Sequence Changes in an Antibody Fv Against a TfoX N-terminal Domain Protein

The target is a TfoX N-terminal domain-containing protein from the bacterium Microbacterium, and the sequence used here may be one domain of it.

Target sequence: MAESGLEEKRMFGTRAFLLNGRILVGTRKAGVLLVRVSEERGTELLTEPGVSVAVMGKKSMGASWLDIDPAVIEADEELMFWVDAARESAAD

The site considered here is formed by strands and the loops beside them. It mixes three kinds of surface: acidic residues (E7, E8), many basic ones (K9, R10, R22, R28, K29, R36), and hydrophobic ones (M11, F12, L18, I23, L34, W65). Glycines G13, G21 and G26 leave parts of it low and open.

The binder is an antibody Fv, a heavy-chain and a light-chain variable domain, numbered sequentially along each chain.

Starting antibody: VH: EVHLQQSGPELVKPGASVKMSCKTSGYTSDDYLMHWMKQSHGKSLEWIGGIIPILELVTYNQKFKVRATLTVGRSSSTAYMDLRSLTSEDSAVYYCVREEKKGGDPSDVWGAGTTVTVSS VL: DIVLTQSPGSLTVSLGQRATISCRASESLIESGNNYLHWYQQKPGQSPKLLIYRASRLAFGIPARFNGSGSGTDFALTINPVEADDVATYFCQQNKHGVFTFGGGTKLEIK

Modelled complex:
């Protein structure tokens, strides 16, 4: 019924994907993709090129919040990989 | 329960600046959107701007863009608005508003407001 | 900026009656099939509270005696029946282009 809970929303002119009102994926300044994952999954993904821990001001957000360099996201297929990764982490 | 605690009233002279704060208590997350609103006595609301801290996105009403700055503190539990070059027209109550949802429907949380009085 | 014009400026009704407040936008508020017009209630001495979003949907916890209607440029908030707790000022608000504007407000009083 409402099992998905996934919503794509424009926030200040940018696209964001939310699950149950919480941000899973969004676009930060300079086109950087912000992705929410489990800490375990984030640690695995940090070995990938273009992936780093998000920083909010001076605060490191830990391995559960990843910044993805737009240079490694060439098409919607790569974007959906990140959306799926975030969604799978939230489901567990 | 999410609650917003705004800083206390300000009495300032024309030309001064004020920096007001809005602290979230209760359940807190970093993925929120905060708006700032102005309401002059007996009048309607004006939107000053908004901030989404985790996305590092800030947007402003053009009327306020030169004089207003929206920021967050180290932990993001406190949002700030700095308003510069004040005139008597800036005397108003200023609200912070955190967008929230409950049961799939909007359930926005408002602070009680910060009263700014600019002496004439 | 999109201008929202509310009418009337003030309204006095008896308990149990219907109150209707009008909001007219200077341009259509439709985007992707949704009307980006919202209604707020502000009781004396209190912060505003969201009542209706996207023209006709109740915000969380809002009783069904509040009803939003209209589309495009012409919108209405209906309160039926009016209760003593409804003494407040009501504002419409739009956010179609990312710049939020509000109507001038309608003060509701109980006779």
């Amino acid at each position: 019924m409402a099992e998905s809970g996934l919503e794509e929303k424009r926030m200040f002119g940018t696209r964001a994907f939310l699950l149950n009102g919480r941000i899973l994926v969004g676009t930060r300044k300079a086109g950087v993709l912000l992705v929410r994952v489990s800490e375990e999954r984030g640690t695995e993904l940090l070995t990938e090129p273009g992936v780093s821990v998000a920083v909010m001001g001076k605060k490191s957000m830990g391995a559960s919040w990843l910044d993805i360099d737009p240079a490694v996201i060439e098409a919607d297929e790569e974007l959906m990989f990140w959306v799926d990764a975030a969604r799978e982490s939230a489901a567990d | 329960e999410v609650h917003l605690q705004q800083s206390g009233p300000e009495l300032v002279k024309p030309g001064a600046s004020v920096k007001m704060s809005c602290k979230t208590s209760g359940y807190t997350s970093d993925d929120y959107l905060m708006h700032w609103m102005k309401q002059s006595h007996g009048k309607s609301l004006e939107w000053i701007g908004g901030i989404i801290p985790i996305l590092e996105l800030v947007t402003y009403n053009q009327k306020f863009k030169v004089r207003a700055t929206l920021t967050v503190g180290r932990s993001s539990s406190t949002a700030y608005m700095d308003l510069r070059s004040l005139t008597s027209e800036d005397s108003a109550v200023y609200y912070c508003v955190r967008e929230e949802k409950k049961g799939g429907d909007p359930s926005d949380v408002w602070g009680a407001g910060t009263t700014v009085t600019v002496s004439s | 900026d999109i201008v929202l014009t509310q009418s009337p400026g003030s309204l006095t009704v008896s308990l149990g009656q219907r109150a209707t407040i009008s909001c007219r936008a200077s341009e259509s508020l439709i985007e992707s099939g949704n009307n980006y017009l919202h209604w707020y209630q502000q009781k004396p001495g209190q912060s505003p509270k969201l009542l209706i979003y996207r023209a006709s949907r109740l915000a969380f916890g809002i009783p069904a005696r509040f009803n939003g209607s209209g589309s495009g440029t012409d919108f209405a908030l209906t309160i039926n029946p009016v209760e003593a707790d409804d003494v407040a000022t009501y504002f419409c608000q739009q956010n179609k282009h990312g710049v939020f504007t509000f109507g001038g407000g309608t003060k509701l009083e109980i006779k």

The structures and the outcomes alike are computed, not measured: each gain or loss reflects how a structure prediction model scored the interface of that variant. For the starting antibody, the first baseline, the model found no docking it could trust, so no contacts can be assigned to it.

1. The first candidate carried two heavy-chain changes, S29Q in CDR-H1 and E56W in CDR-H2. It gave a predicted loss, and the baseline stayed as it was. Glutamine is a longer polar side chain than serine, while tryptophan replaces a negative charge with a large aromatic ring. Neither antibody had a dependable docking, so no contact explains the result. Losing a negative charge may be unhelpful against so basic a surface.

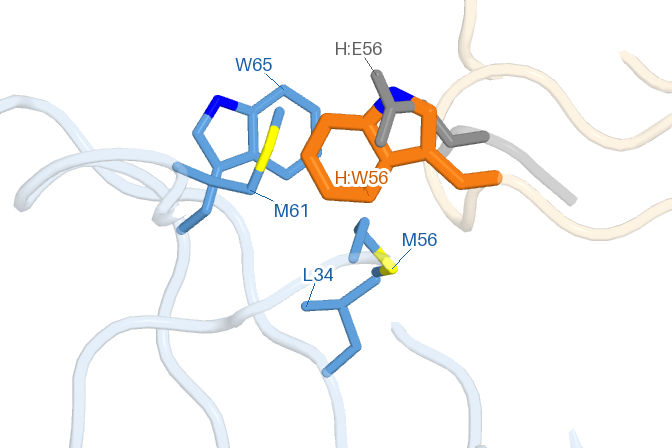
Close-up of heavy-chain E56W, with the old binder laid onto the new pose, near target L34, M56, M61 and W65; the old side chain is gray, the new one orange and the target's residues blue. The close-ups each come from a single predicted structure, whose polar contacts are dashed; the text counts only contacts that most of the models share.

2. Next came D30Y + D31W, neighboring heavy-chain changes in CDR-H1. Computed binding went down, and the baseline was kept. Two small acidic residues had become two large aromatic ones. The docking was still undefined before and after, so the cause stays open, though the loss of two negative charges facing a basic target is a reasonable suspect.

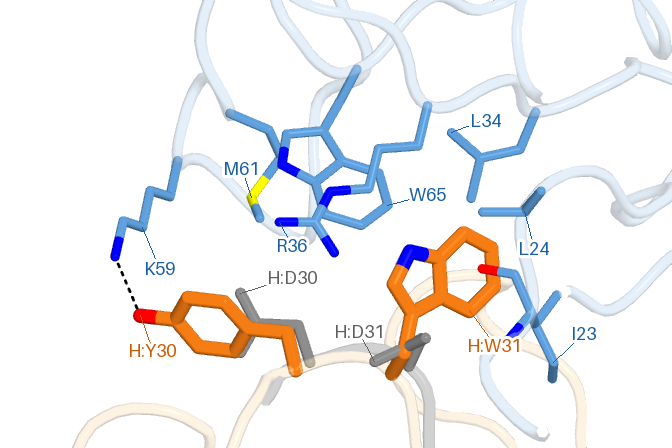
Close-up of heavy-chain D30Y and D31W, with target I23, L24, L34, R36, K59, M61 and W65.

3. The third candidate joined heavy-chain D30G in CDR-H1 to heavy-chain G50M at the start of CDR-H2. The pair was predicted to weaken binding, so neither change was carried forward. One removed a charged side chain, and the other put a long, flexible one where there had been none. With no reliable placement on the target, the model offers no contacts to explain the drop or to divide it between the two.

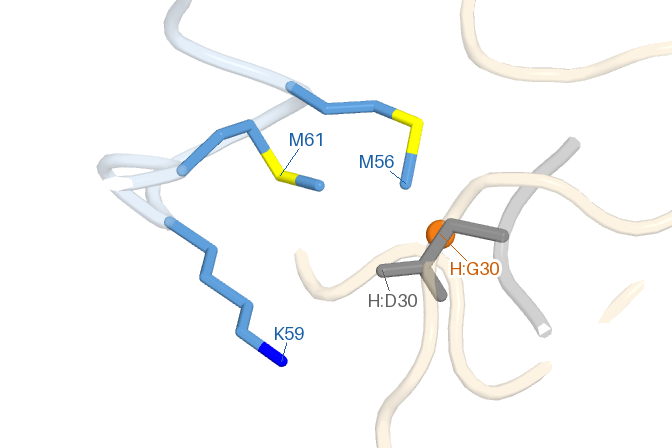
Close-up of heavy-chain D30G, with target M56, K59 and M61.

4. In the fourth candidate the heavy chain took Y27K in CDR-H1 and I51V in CDR-H2. This too was a predicted loss, and the baseline stood. The valine is only slightly smaller than the isoleucine, whereas lysine trades an aromatic ring for a positive charge. That charge could be unwelcome near a surface rich in arginine and lysine, but no trustworthy contact was available to test the idea.

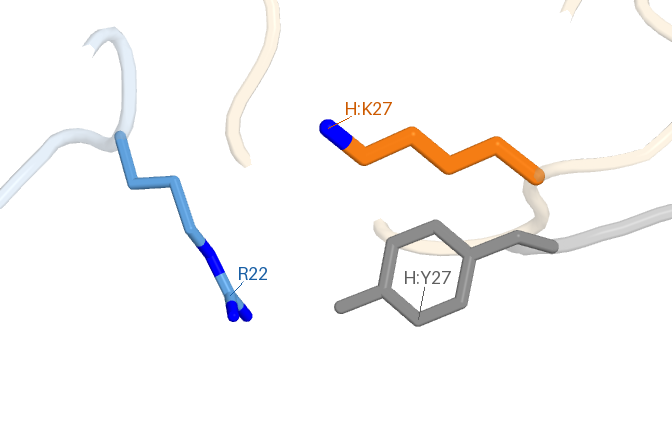
Close-up of heavy-chain Y27K, with target R22.

5. Heavy-chain I51V then appeared again, this time with Y27N in CDR-H1. Computed binding once more fell below the baseline, which was retained. Asparagine is neutral, so added positive charge cannot be the whole story at position 27. Both replacements removed the tyrosine ring, and both came with I51V. The contacts, still undefined, cannot say which of these mattered.

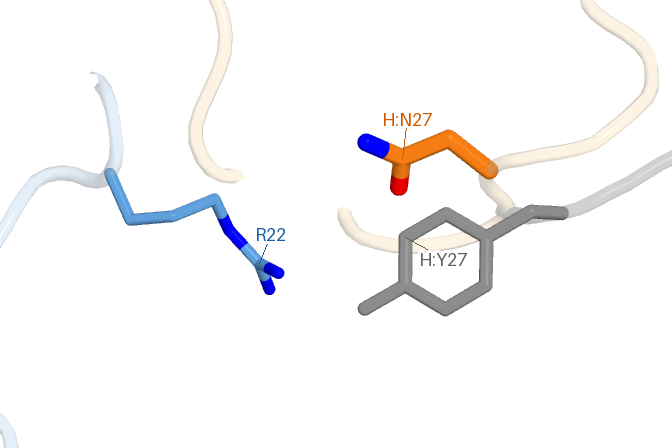
Close-up of heavy-chain Y27N, with target R22.

6. The sixth candidate made one light-chain change, E31Y in CDR-L1. It brought a large predicted gain and became the new baseline. The glutamate had no assignable contact. The tyrosine hydrogen-bonded to target E8 and packed against E8, K9 and R10, and the complex as a whole now had a docking the model trusted. A likely reason is that tyrosine removes a negative charge that would sit near E8, while offering both a ring and a polar hydroxyl.

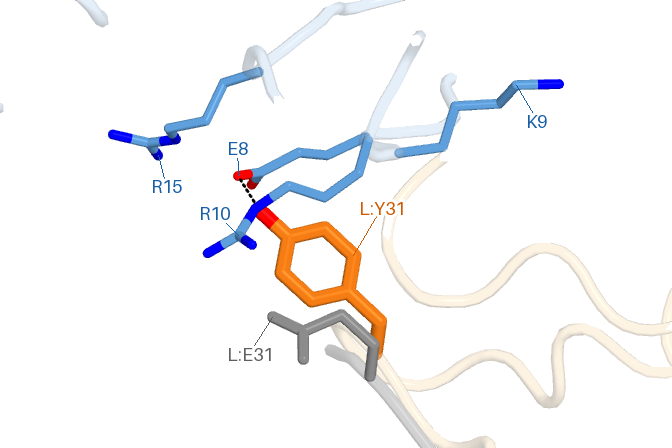
Close-up of light-chain E31Y, with the old binder laid onto the new pose, near target E8, K9, R10 and R15.

7. From this baseline, heavy-chain L55F in CDR-H2 was combined with light-chain Y36K in CDR-L1. The pair was predicted to weaken binding severely, and the baseline was kept. Before, heavy-chain L55 had packed against target G26, R28 and L34. Light-chain Y36 had hydrogen-bonded to E7 and to the backbone of E8, and had lain against E7 and K9. The trusted docking vanished, and these contacts with it. Phenylalanine may be too bulky for the leucine's place, but the two changes cannot be separated.

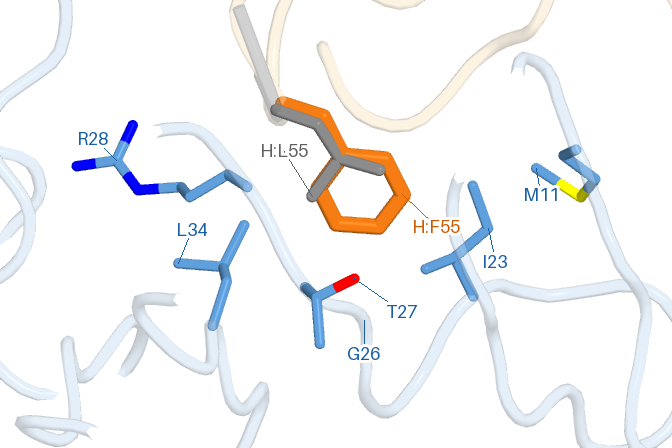
Close-up of heavy-chain L55F, with target M11, I23, G26, T27, R28 and L34.

8. Heavy-chain G50S and light-chain S32T followed, in CDR-H2 and CDR-L1. Though both are small substitutions, a large loss was predicted, and neither was adopted. G50 had only brushed target F12, and light-chain S32 had rested against E8. Neither replacement had a dependable contact. Each adds a little bulk, which may have been poorly tolerated at one or both positions.

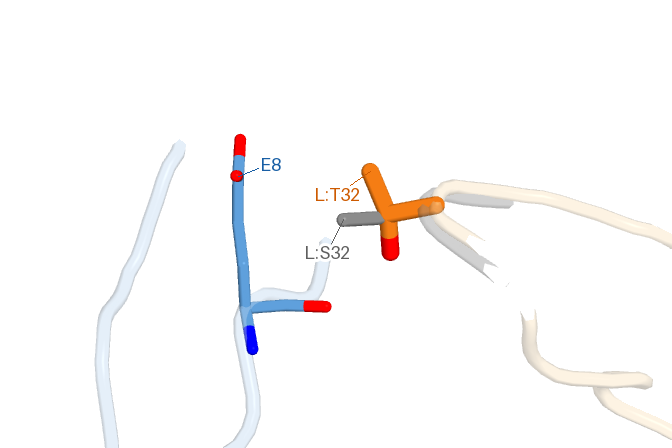
Close-up of light-chain S32T, with the variant laid onto the earlier design's pose, near target E8.

9. The ninth candidate changed two heavy-chain leucines, with L33I in CDR-H1 and L57D in CDR-H2. Computed binding went down steeply, and the baseline remained. I33 kept the leucine's packing on target M11 and added F12. D57 packed on F12, where L57 had made only light contact with M11, F12, T14 and T27. Heavy-chain L55 also gained I23, but light-chain Y31 lost its hydrogen bond to E8 and its packing on E8 and K9. A charged aspartate against hydrophobic F12 is a plausible culprit, though not an isolated one.

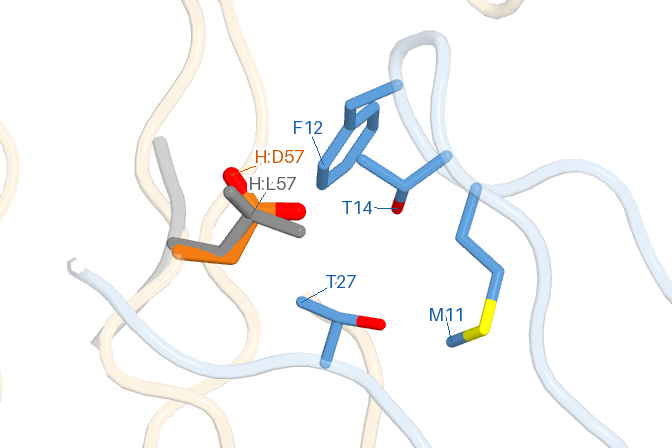
Close-up of heavy-chain L57D, with target M11, F12, T14 and T27.

10. Position 33 was changed again in the tenth candidate, as heavy-chain L33P, together with I54V in CDR-H2. The pair was predicted to strengthen binding, and both changes entered the baseline. P33 still packed on target M11, while V54 kept W65 but gave up L34. Elsewhere, heavy-chain L55 reached I23, light-chain H97 formed a backbone-to-backbone hydrogen bond with F12, and light-chain V99 packed on F12. Against that, heavy-chain W47 lost F12, light-chain S32 lost E8 and light-chain Y36 lost its hydrogen bond to E7. The gain may come from the better engagement of F12 by CDR-L3, but which change brought it about is unknown.

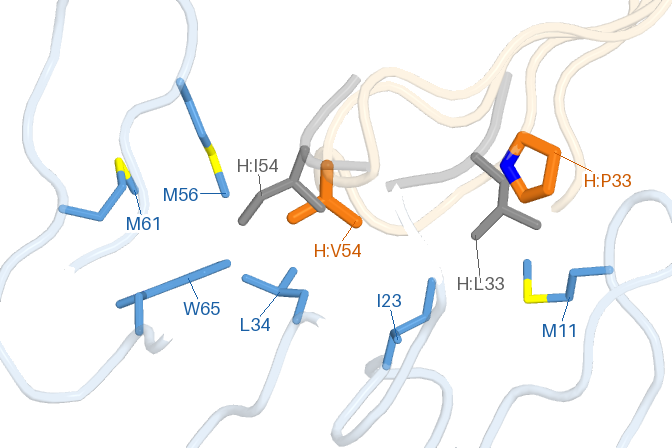
Close-up of heavy-chain L33P and I54V, with target M11, I23, L34, M56, M61 and W65.

11. Two light-chain changes in CDR-L3, H97N + V99P, were tried next. They are expected to hurt binding badly, and the baseline was not altered. H97 had hydrogen-bonded to target R10 and, through its backbone, to the backbones of F12 and G13; V99 had packed on F12. Neither replacement held a lasting contact. Light-chain Y31 also lost E8 and K9, and light-chain R54 lost its salt bridge with E7, while heavy-chain V54 gained only I23. Proline's rigidity may have reshaped the loop, though asparagine could share the blame.

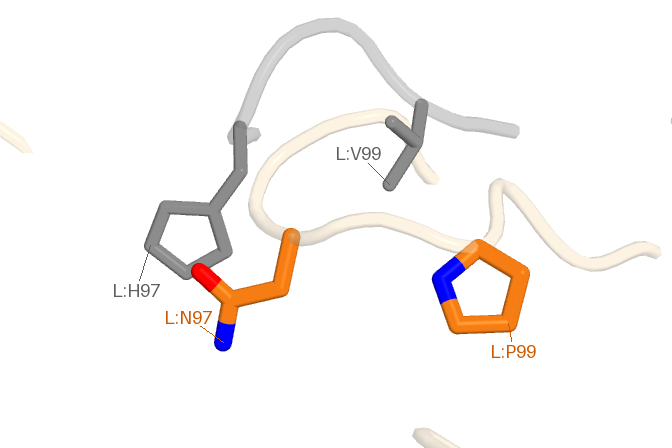
Close-up of light-chain H97N and V99P, with the old binder laid onto the new pose; no target residue is close enough to be drawn.

12. The twelfth candidate made one light-chain change, R54K in CDR-L2. Computed binding was essentially unchanged, and the baseline kept its arginine. Both side chains formed a salt bridge with target E7, which fits their shared positive charge. Around them, light-chain Y36 regained its hydrogen bond to E7 and packed on K9, but H97 lost its backbone hydrogen bond with F12, and V99 its packing there.

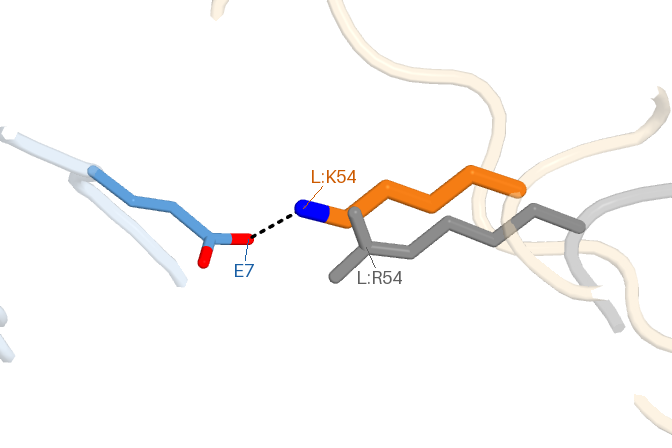
Close-up of light-chain R54K, with target E7.

13. Heavy-chain G50P and L55I, both in CDR-H2, made up the next candidate. A large loss was predicted, so the baseline went unchanged. G50 had lain lightly beside target F12, and L55 had packed on I23, G26, R28 and L34. The model no longer had a docking it trusted, and those contacts went with it. Isoleucine is as hydrophobic as leucine but branches differently, so side-chain shape may matter at position 55; the rigid proline at 50 is an equally possible cause.

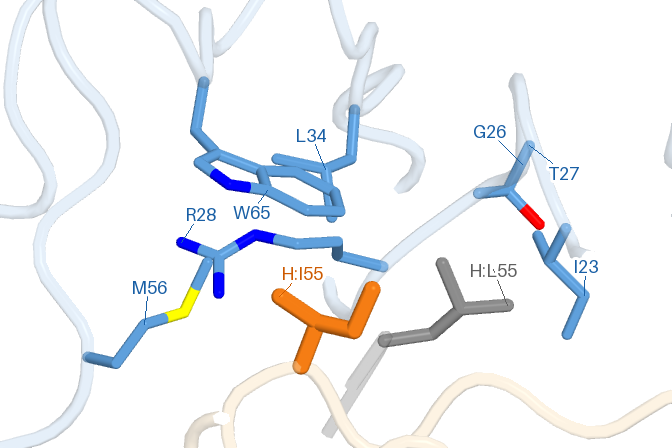
Close-up of heavy-chain L55I, with target I23, G26, T27, R28, L34, M56 and W65.

14. Attention then moved to CDR-H3, with the heavy-chain changes E100N + K101I. The pair gave a large predicted gain, and both changes became part of the baseline. E100 had touched nothing consistently, and N100 came only lightly near target K9. K101 had packed on G21; I101 packed on G21 and also on L18. Heavy-chain L57 gained R28 and K29, and heavy-chain K102 gained G21. An uncharged, hydrophobic isoleucine plausibly suits L18 better than lysine does, although the contribution of E100N was not tested alone.

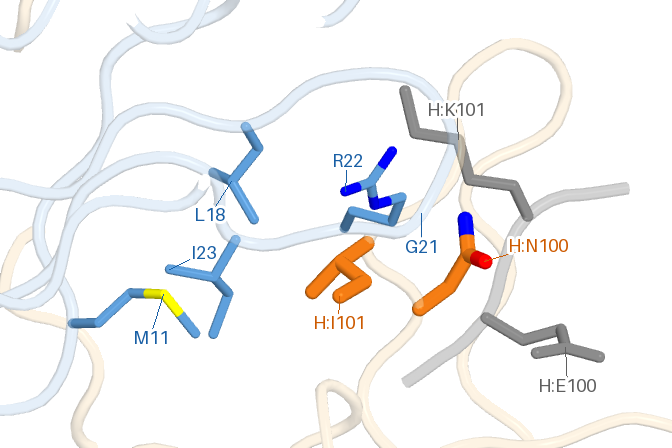
Close-up of heavy-chain E100N and K101I, with the old binder laid onto the new pose, near target M11, L18, G21, R22 and I23.

15. The fifteenth candidate changed one light-chain residue, G98F in CDR-L3. It was predicted to weaken binding greatly, and the glycine was kept. G98 had made only slight contact with target R10, M11 and F12, whereas F98 packed on F12 and G13. Despite that local gain, heavy-chain L57 lost R28 and K29, and light-chain R54 no longer sat near the like-charged K9. The large ring probably crowded a tight place and disturbed contacts elsewhere.

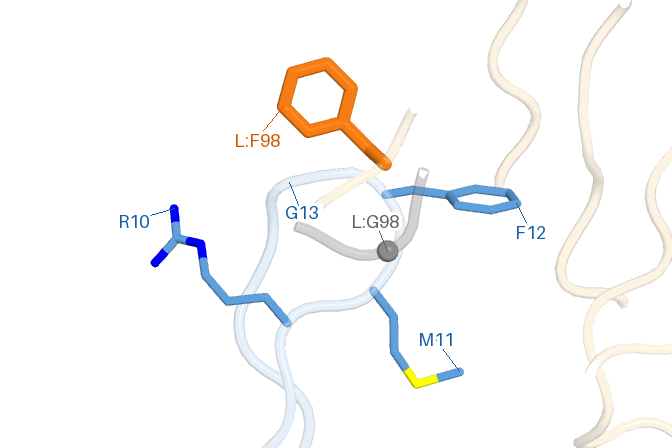
Close-up of light-chain G98F, with target R10, M11, F12 and G13.

16. Heavy-chain G50F in CDR-H2 was paired with light-chain K96I in CDR-L3. Computed binding dropped heavily, leaving the baseline in place. G50 had grazed target F12, and light-chain K96 had passed close to R10. After the changes neither position had a contact to rely on. A bulky ring at 50 may not fit against F12, but the effect of K96I cannot be told apart from it.

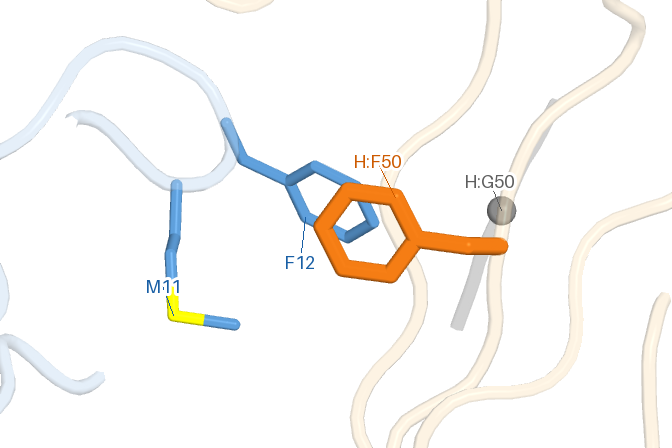
Close-up of heavy-chain G50F, with the variant laid onto the earlier design's pose, near target M11 and F12.

17. The last candidate combined heavy-chain L55P in CDR-H2 with I101V in CDR-H3. It showed a large predicted loss, and the baseline was retained. V101 still packed on target L18 and G21, as I101 had. P55, however, left I23, G26, R28 and L34 for M56 and W65. Heavy-chain D31 lost its hydrogen bond to the backbone of I23, I52 its packing on M11, and E56 its salt bridge with R28. The displaced position 55 is the likelier cause, though I101V was not tested separately.

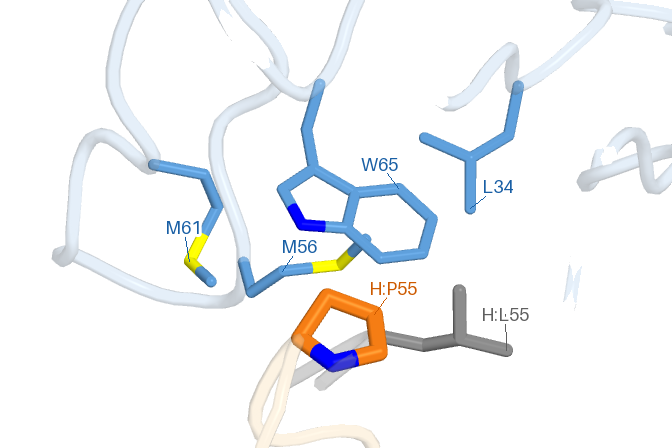
Close-up of heavy-chain L55P, with the old binder laid onto the new pose, near target L34, M56, M61 and W65.

The best design overall was therefore the fourteenth candidate: the starting antibody with light-chain E31Y and heavy-chain L33P, I54V, E100N and K101I. Its predicted binding was far better than the start's.

Final antibody: VH: EVHLQQSGPELVKPGASVKMSCKTSGYTSDDYPMHWMKQSHGKSLEWIGGIIPVLELVTYNQKFKVRATLTVGRSSSTAYMDLRSLTSEDSAVYYCVRENIKGGDPSDVWGAGTTVTVSS VL: DIVLTQSPGSLTVSLGQRATISCRASESLIYSGNNYLHWYQQKPGQSPKLLIYRASRLAFGIPARFNGSGSGTDFALTINPVEADDVATYFCQQNKHGVFTFGGGTKLEIK

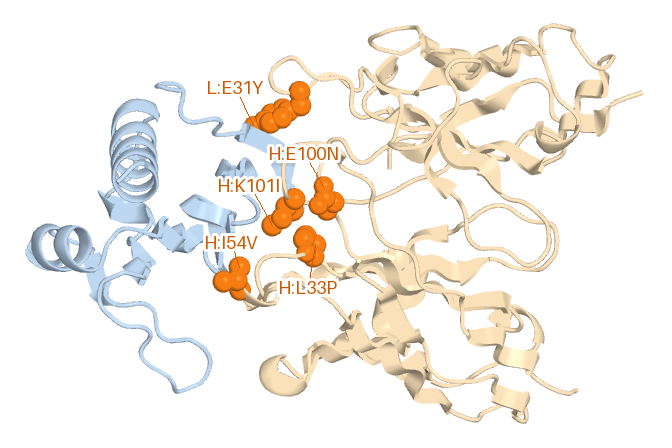
The whole final complex, with the target in pale blue, the binder in pale orange and the side chains that differ from the start as orange spheres.

What this target wants from a binder, as far as the predictions show, is a hydrophobic center with charged partners around it. In the heavy chain, they favor leucine at 55, set among target I23, G26, R28 and L34; phenylalanine, isoleucine and proline there all came with large losses, each alongside another change. Leucine at 57 and a hydrophobic residue at 101, facing L18 and G21, also appear to suit the site.

The target's basic residues call for acidic partners. In the final model, heavy-chain D31 pairs with R36, E56 with R28 and E99 with K9. Replacing D31 or E56 with tryptophan accompanied predicted losses, though in mixed candidates and before any docking was trusted.

In the light chain, tyrosine at 31 is the clearest single gain, serving E8, K9 and R10 together. Position 54 needs a positive charge for E7, and arginine and lysine did equally well. H97 and V99 are best left alone, since changing both removed their contacts with R10, F12 and G13.

The predictions warn most plainly against bulk at light-chain G98, which was tested by itself. They also advise caution at heavy-chain G50, where methionine, serine, proline and phenylalanine all coincided with losses, though never alone.